# Nanobody mutations at the interface with proteasome assembly chaperone 3

The target is proteasome assembly chaperone 3 from Nitrososphaerota, possibly a single domain of it.

Target sequence: MTDKLVDEILSLNDELFHLSILKYTNGYLVSVSEGKEPTLGSISLSLKQSNLVNTTIITPSLFSPMVPQLVSELASESSNGIGISSVYLTKDLKPDTVISIIETIKSHLKKL

Starting nanobody, numbered sequentially along the chain: EVQLVESGGGLVQAGGSLRLSCVASGITVSTAPIAWYRQPPGNERDWVATIYERYELYADSVKGRFTVSRDNAKNTLYLQMNSLEPEDTATYYCWDIKRKIWGQGTLVTVSS

The two are predicted to dock like this:
């Protein structure tokens, strides 16, 4: 399997985010961090079983708690397998920023 | 051409209810990230509610009183507003987050 890696800085609504995506044969590991540096944050795990995605919150988020869940679910759906997210935030995100992050991840996952 | 058309606004007494509609054309509401915003008289537009993926998101000021939903067959986004207060008086807009397109708005006036 080729080593496909996303590792970039996103500038969204005057805020910076570090985005990392690692591809595995059976899934994706997706990391989103406020700022330029990759930082571990809230962790969620999603598994696609048949036509259903089941999500487990491993470390709940104090801020924008839907984001780690959305990211792991997207990773699981896109790989038809395992999705793991790590999302580091120090404050709640505006809805536009949340959606821009998720749509950016979707765009990358379609290319990988 | 993408268009968003809001309707259902009007005059209502405090404690009352209204349901706003946002009919989309040129896009599909089931896949487009569309949000409700409002602009009180003399003020800037504030985010109200968004439905995105399987999550409903609400501003703190409307949580528990407003419900966002959609009807994919009618390509329509709804905002159910209950327990209305005079502070809810505003022009309500749909916003296509990805395409940066506003609807024309529908006026809601809540009298005491």
């Amino acid at each position: 399997m080729t080593d496909k890696l996303v590792d970039e800085i996103l500038s969204l609504n005057d805020e910076l985010f570090h985005l990392s995506i690692l591809k595995y044969t059976n899934g994706y590991l997706v990391s989103v961090s406020e700022g330029k540096e990759p930082t571990l944050g809230s962790i969620s795990l999603s598994l696609k079983q048949s036509n259903l995605v089941n999500t487990t919150i491993i470390t709940p988020s104090l801020f924008s708690p839907m984001v780690p869940q959305l990211v792991s679910e997207l990773a699981s759906e896109s790989s038809n397998g395992i999705g793991i997210s790590s999302v580091y935030l120090t404050k709640d995100l505006k809805p536009d920023t949340v959606i821009s992050i998720i749509e950016t991840i979707k765009s990358h996952l379609k290319k990988l | 051409e993408v268009q968003l058309v809001e309707s259902g606004g009007g005059l209502v007494q405090a404690g009352g209810s209204l349901r706003l509609s946002c009919v989309a054309s040129g896009i599909t509401v089931s896949t487009a990230p569309i949000a409700w915003y409002r602009q009180p008289p003399g003020n800037e537009r504030d985010w109200v509610a968004t439905i995105y993926e399987r999550y409903e998101l609400y501003a703190d000021s409307v949580k528990g009183r407003f419900t966002v939903s959609r009807d994919n067959a009618k390509n329509t986004l709804y905002l159910q507003m209950n327990s209305l207060e005079p502070e809810d008086t505003a022009t309500y807009y749909c916003w296509d987050i990805k395409r940066k397109i506003w609807g024309q708005g529908t006026l809601v006036t809540v009298s005491s």

All structures and effects on binding described here are computational predictions, not measurements.

## Y52->H/R54->Q

The first step mutates two residues in CDR2 of the starting nanobody, the initial reference. Binder Y52 rests against target L70, I99 and I102 and hydrogen-bonds to E103, while binder R54 forms a salt bridge with target E73.

Against the reference, the pair is predicted to leave a far poorer binder, and it is discarded. The variant cannot be placed reliably on the target. Histidine offers less hydrophobic surface and glutamine has no charge, so either could be responsible.

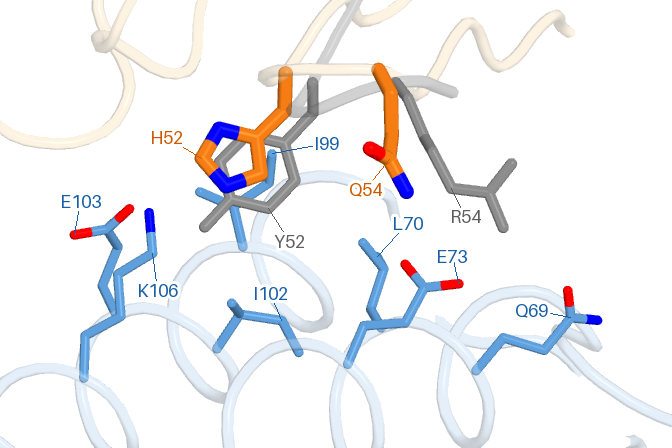
Y52->H/R54->Q laid onto the reference pose near target L70, E73, I99 and E103, with old side chains in gray, new ones in orange and target residues in blue. Each close-up shows one of several predicted models, with close polar atoms joined by dashes; the text counts only contacts that most of the models share.

## Y52->K

This step changes only the tyrosine that covers target L70, I99 and I102 and bonds to E103.

The binder ends up with much worse predicted binding, and Y52 stays. No dependable binding geometry emerges. Lysine could in principle pair with target E103, but a flexible, charged chain is probably a poor substitute for a ring on this hydrophobic patch.

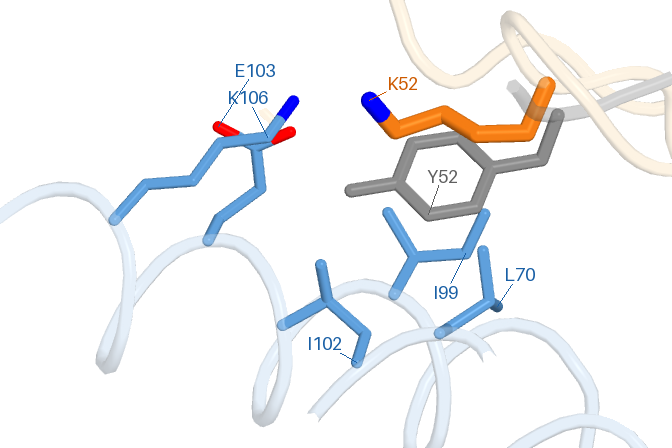
Y52->K laid onto the reference pose beside target L70, I99, I102 and E103.

## Y52->F

Phenylalanine keeps the ring that lies on target L70, I99 and I102 but lacks the hydroxyl that reaches E103.

Predicted binding suffers, though less than with lysine, and the reference is unchanged. The placement is again uncertain. The comparison suggests that the ring supplies part of what this position needs and that the hydroxyl also contributes in this design.

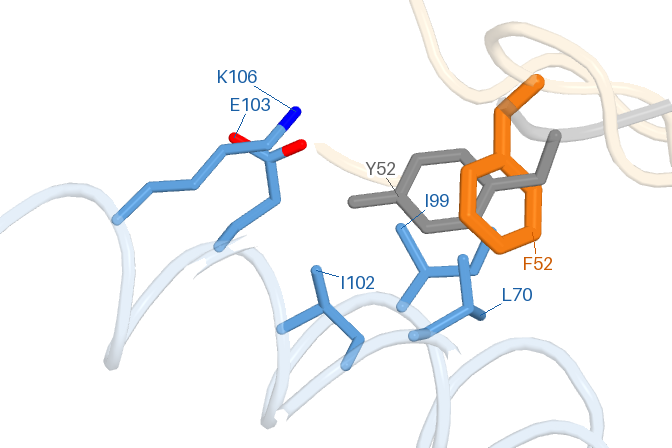
Y52->F superimposed on the reference pose, with target L70, I99, I102 and E103.

## E53->R

Binder E53, in CDR2, touches target L70 and forms a salt bridge with K106, but also sits near the like charge of E103.

The charge reversal leaves predicted affinity about the same and is not adopted. R53 forms a salt bridge with target E77 in place of the one to K106, and the L70 contact is lost. Exchanging one ion pair for another plausibly yields little net gain.

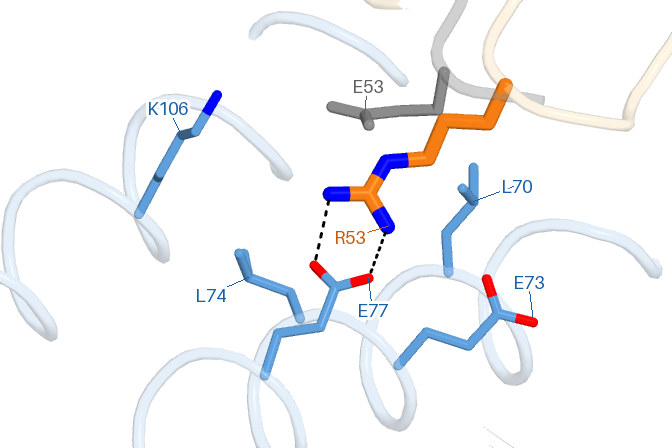
E53->R among target L70, E73, L74, E77 and K106.

## Y52->W/L57->N/I97->F

Alongside Y52 on its hydrophobic patch, this step mutates binder L57 in CDR2, which grazes target M66, and I97 in CDR3, which contacts target D96 and I99.

Together, these mutations severely impair predicted binding, and none is kept. The complex has no well-defined arrangement. The larger side chains at 52 and 97 may crowd the area around target I99, but the three effects cannot be separated.

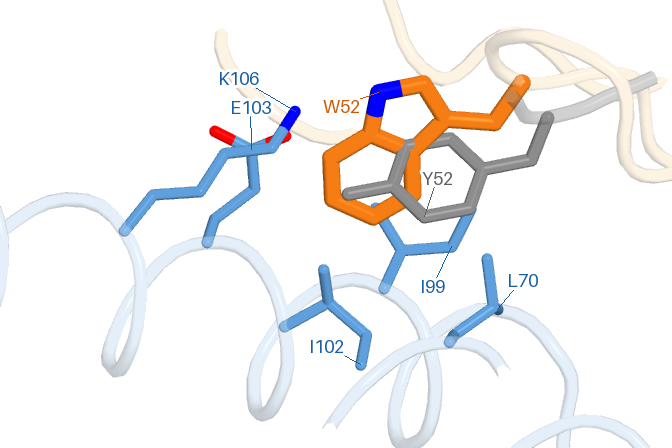
Y52->W laid onto the reference pose near target L70, I99, I102 and E103.

## I34->L/E53->R/I97->V

Binder I34, in CDR1, has no stable contact with the target. E53 lies against target L70 and pairs with K106, and I97 touches target D96 and I99.

The combination is a predicted upgrade to binding and becomes the reference. R53 pairs with target E77 while retaining the L70 contact, the smaller V97 touches only I99, and L34 stays out of the interface. Because E53->R alone was neutral, the gain probably depends on one or both of the other mutations, perhaps through a subtle change in how the loops sit.

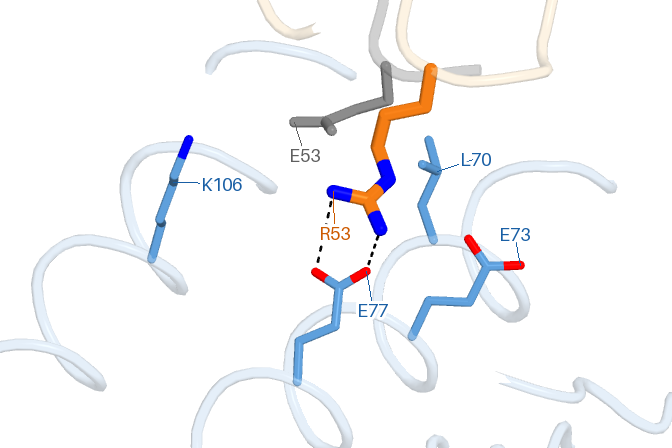
E53->R with target L70, E73, E77 and K106.

## P33->T/L57->F

Binder P33, in CDR1, lies against target I99. In the current reference, binder L57 contacts target M66 and P95.

This pair is predicted to give a much weaker binder than the reference and is dropped. The variant has no reliable placement. Threonine may loosen a loop that proline holds in shape, or phenylalanine may be too bulky beside target M66.

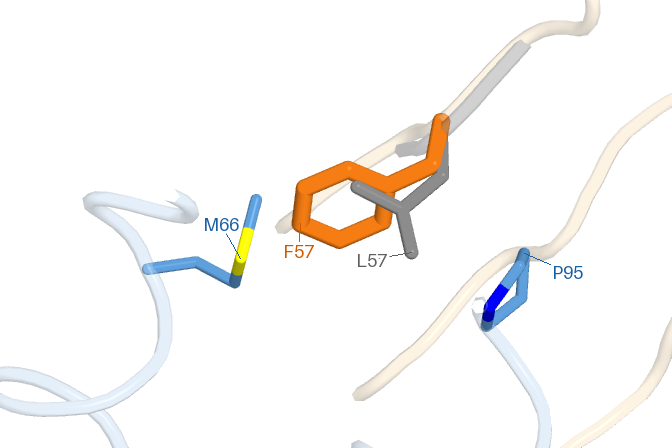
L57->F laid onto the reference pose next to target M66 and P95.

## T28->N/P33->T/L57->F

The same replacements of P33, on target I99, and L57, on target M66 and P95, are joined by a mutation of binder T28, a CDR1 residue without steady target contact.

Again the binder is expected to bind far worse, and the reference stands. Its position on the target remains unresolved. T28->N evidently does not compensate for the other two mutations, whose individual effects are still unknown.

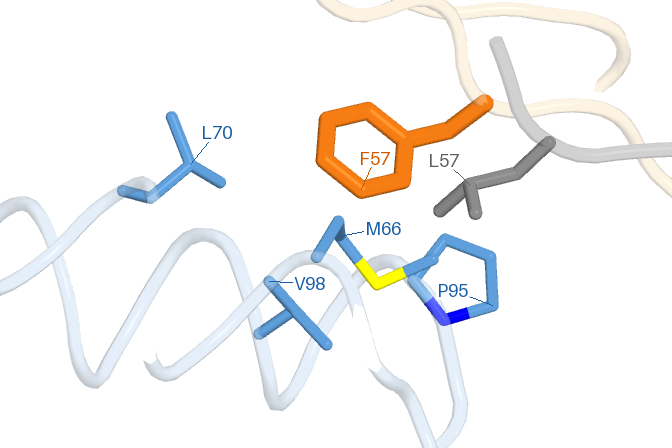
L57->F with target M66, L70, P95 and V98.

## T50->Q/R54->K/Y55->N

All three positions lie in CDR2. Binder T50 only brushes target P95, and R54 hydrogen-bonds to target Q69 and pairs with E73. Binder Y55 covers target M66, Q69 and L70 and hydrogen-bonds to Q69 and E73.

Predicted binding suffers heavily, and the set is rejected. No trustworthy pose is obtained. Losing the broad ring of Y55 is a plausible cause, although lysine also has fewer hydrogen-bonding options than arginine, and glutamine puts a longer polar group near target P95.

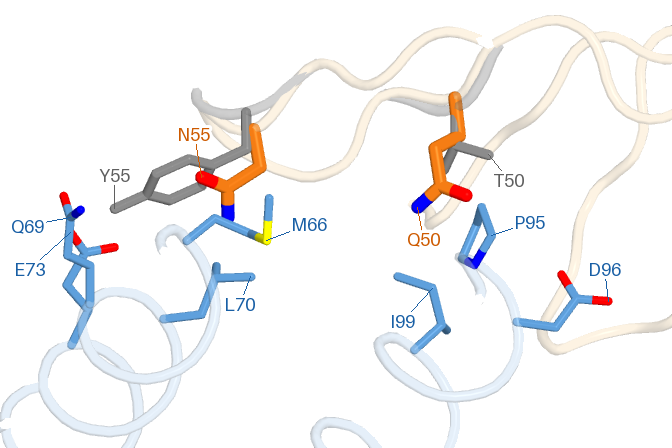
Y55->N and T50->Q laid onto the reference pose near target M66, Q69, L70, E73 and P95.

## T50->I/Y52->N/R53->K

Binder T50 makes marginal contact with target P95, Y52 spans target L70, I99 and I102 and bonds to E103, and R53 touches target L70 and pairs with E77.

The triple change sharply decreases predicted affinity and is not carried forward. The binding geometry is uncertain. Y52->N is the likeliest cause, given that both single replacements of this tyrosine were unfavorable, but it is not isolated here.

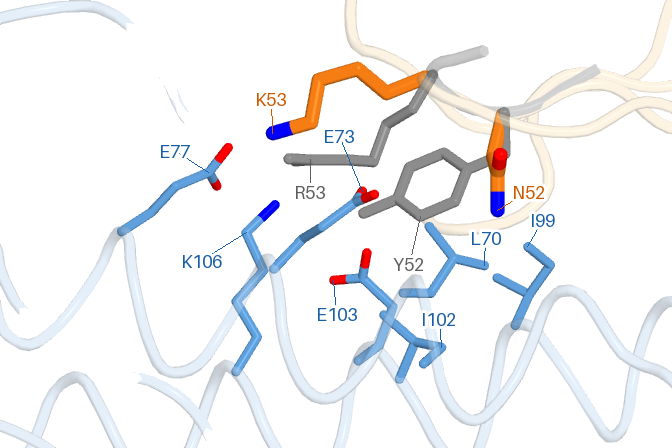
Y52->N and R53->K laid onto the reference pose near target L70, E77, I99 and E103.

## L57->N

This step places a small polar amide where the binder's leucine contacts target M66 and P95.

Introduced alone, the mutation improves predicted binding and defines a new reference. N57 now lies against target P65. Binder R54 gains a hydrogen bond to target T55 and loses the one to Q69, binder Y55 settles against target E73, and V97 reaches target P95. Binder Y52 gives up its contacts with target I102 and E103, so that hydrogen bond is dispensable in this design.

The benefit seems to come from a resettling of the interface. It also suggests that the earlier loss with Y52->W/L57->N/I97->F arose from the aromatic substitutions.

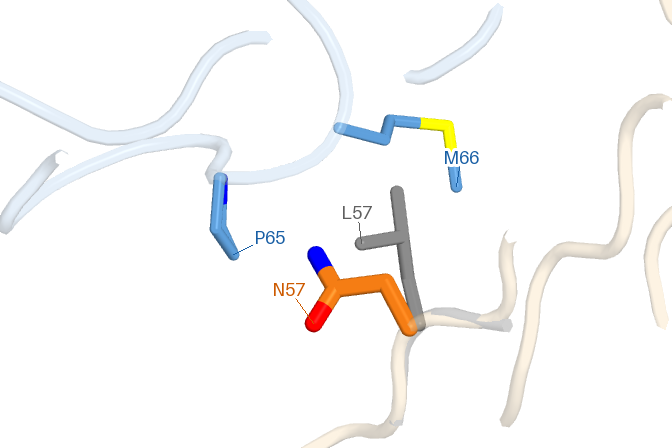
L57->N beside target P65 and M66, with the old binder laid onto the new pose.

## Y58->L

Binder Y58, in CDR2, has no persistent contact with the target.

Its replacement is a predicted upgrade, and the variant becomes the reference. L58 does not engage the target either, so its own contacts do not explain the gain. Nearby, binder R54 gains a hydrogen bond to the backbone of target V53, binder Y55 to target T55, and binder N57 to target S64, while Y55 leaves target M66. An indirect adjustment of CDR2 is a possible explanation.

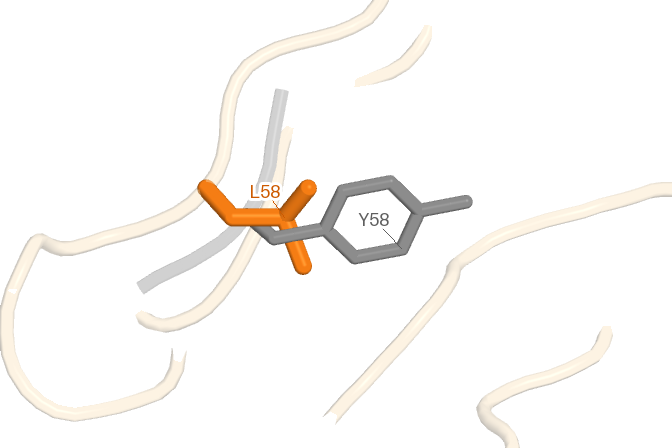
Y58->L, with no target residue close enough to be drawn.

## T28->N/T50->I

Binder T28 makes no steady contact, whereas T50 now sits against target M66 and P95.

Relative to the reference, the pair is predicted to make a far better binder, and both mutations are kept. I50 retains M66 and P95 and extends to target I99, while N28 remains outside the interface. In the binder framework, W47 gains contact with target K94, and K63 forms a salt bridge with target D92.

Isoleucine is branched like threonine but wholly nonpolar, which probably suits this hydrophobic cluster, although no variant separates it from T28->N. Both mutations appeared earlier in unfavorable combinations, showing that a poor combined result says little about each member.

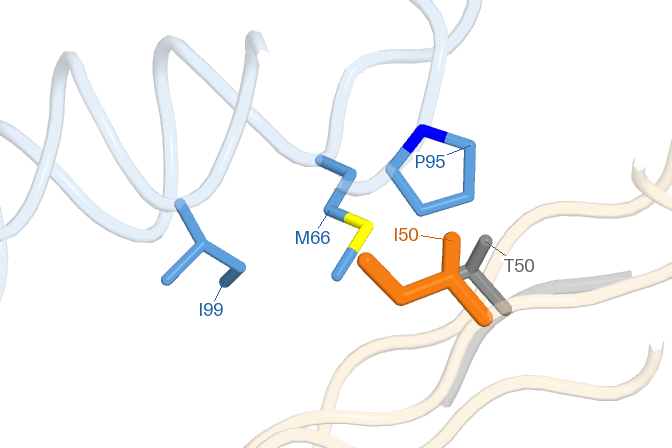
T50->I against target M66, P95 and I99.

## E56->L

Binder E56, in CDR2, makes only glancing contact with target S64 and M66.

With leucine here, the binder is expected to bind about as well as before, and E56 is retained. L56 touches the same residues just as lightly. The position is probably too peripheral for added hydrophobicity to matter.

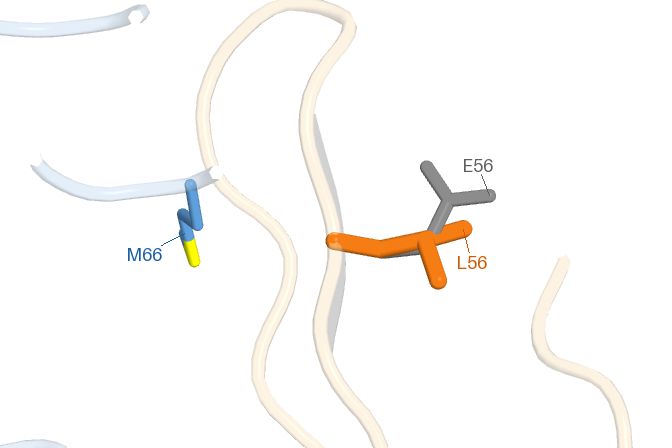
E56->L near target M66.

## R54->D

Binder R54 hydrogen-bonds to the backbone of target V53 and forms a salt bridge with target E73.

Predicted binding suffers greatly from the charge reversal, and arginine stays. D54 makes no stable target contact. Binder N57 also loses contact with target S64, and the return of binder Y55 to target M66 does not compensate. Aspartate is short, cannot donate the backbone hydrogen bond and shares the charge of E73, all of which likely contribute.

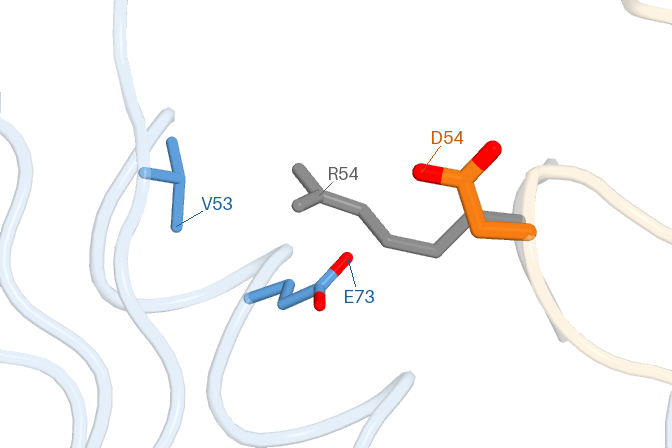
R54->D with target V53 and E73.

## I50->T/R53->E/L58->Y

This step restores three starting residues. Binder I50 contacts target M66, P95 and I99, R53 touches target L70 and now pairs with both E73 and E77, and L58 has no steady contact.

The reversions greatly decrease predicted affinity and are rejected. T50 touches only target P95, E53 pairs with target K106, and Y58 remains out of contact. The binder shifts: Y52 regains target I102, but binder A35 and Y37 lose target P95, and W47 loses target K94. Weaker hydrophobic packing and the lost ion pairs to the glutamates probably both matter, though their shares are unresolved.

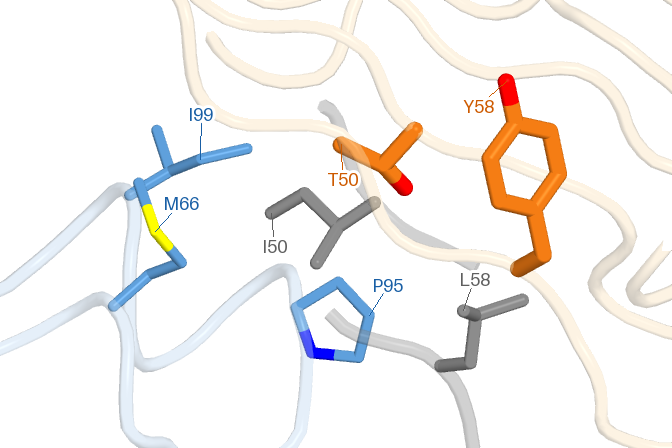
I50->T and L58->Y, shown with target M66, P95 and I99.

## Final design and interface requirements

The best design carries T28->N/I34->L/T50->I/E53->R/L57->N/Y58->L/I97->V. It is predicted to bind far better than the starting nanobody, and its interface is modelled with confidence.

Final sequence: EVQLVESGGGLVQAGGSLRLSCVASGINVSTAPLAWYRQPPGNERDWVAIIYRRYENLADSVKGRFTVSRDNAKNTLYLQMNSLEPEDTATYYCWDVKRKIWGQGTLVTVSS

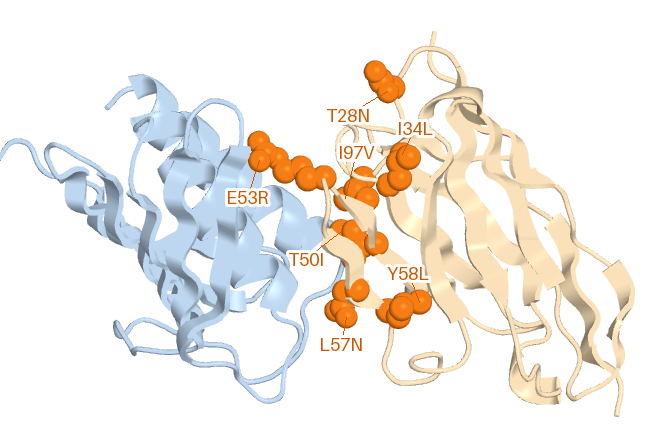
The final complex, with the target in pale blue, the binder in pale orange and the side chains that differ from the start as orange spheres.

The predictions favor a binder that covers the hydrophobic helical surface of target M66, L70, P95 and I99. Binder I50 and Y52 lie at its center, supported by P33, A35, Y37, W47 and V97. Position 50 appears to suit a branched nonpolar side chain, and position 52 is best left as tyrosine, since every variant replacing it fares worse.

Beside this patch, the predictions favor positive charge facing the target's acidic residues. Binder R54 pairs with target E73 and bonds to the backbone of V53, while binder R53 pairs with E73 and E77, although introducing it alone was neutral. Binder Y55 adds ring contacts and hydrogen bonds, and binder K63 and K98 pair with target D92 and E103. Asparagine is preferred to leucine at binder position 57, as is leucine to tyrosine at 58, while 56 accepts glutamate or leucine.

The clearest changes to avoid are an acidic residue at 54 and the loss of Y52. Replacing P33 or Y55, or placing phenylalanine at 57 or 97, also warrants caution, though these are predicted to weaken binding only as parts of combinations.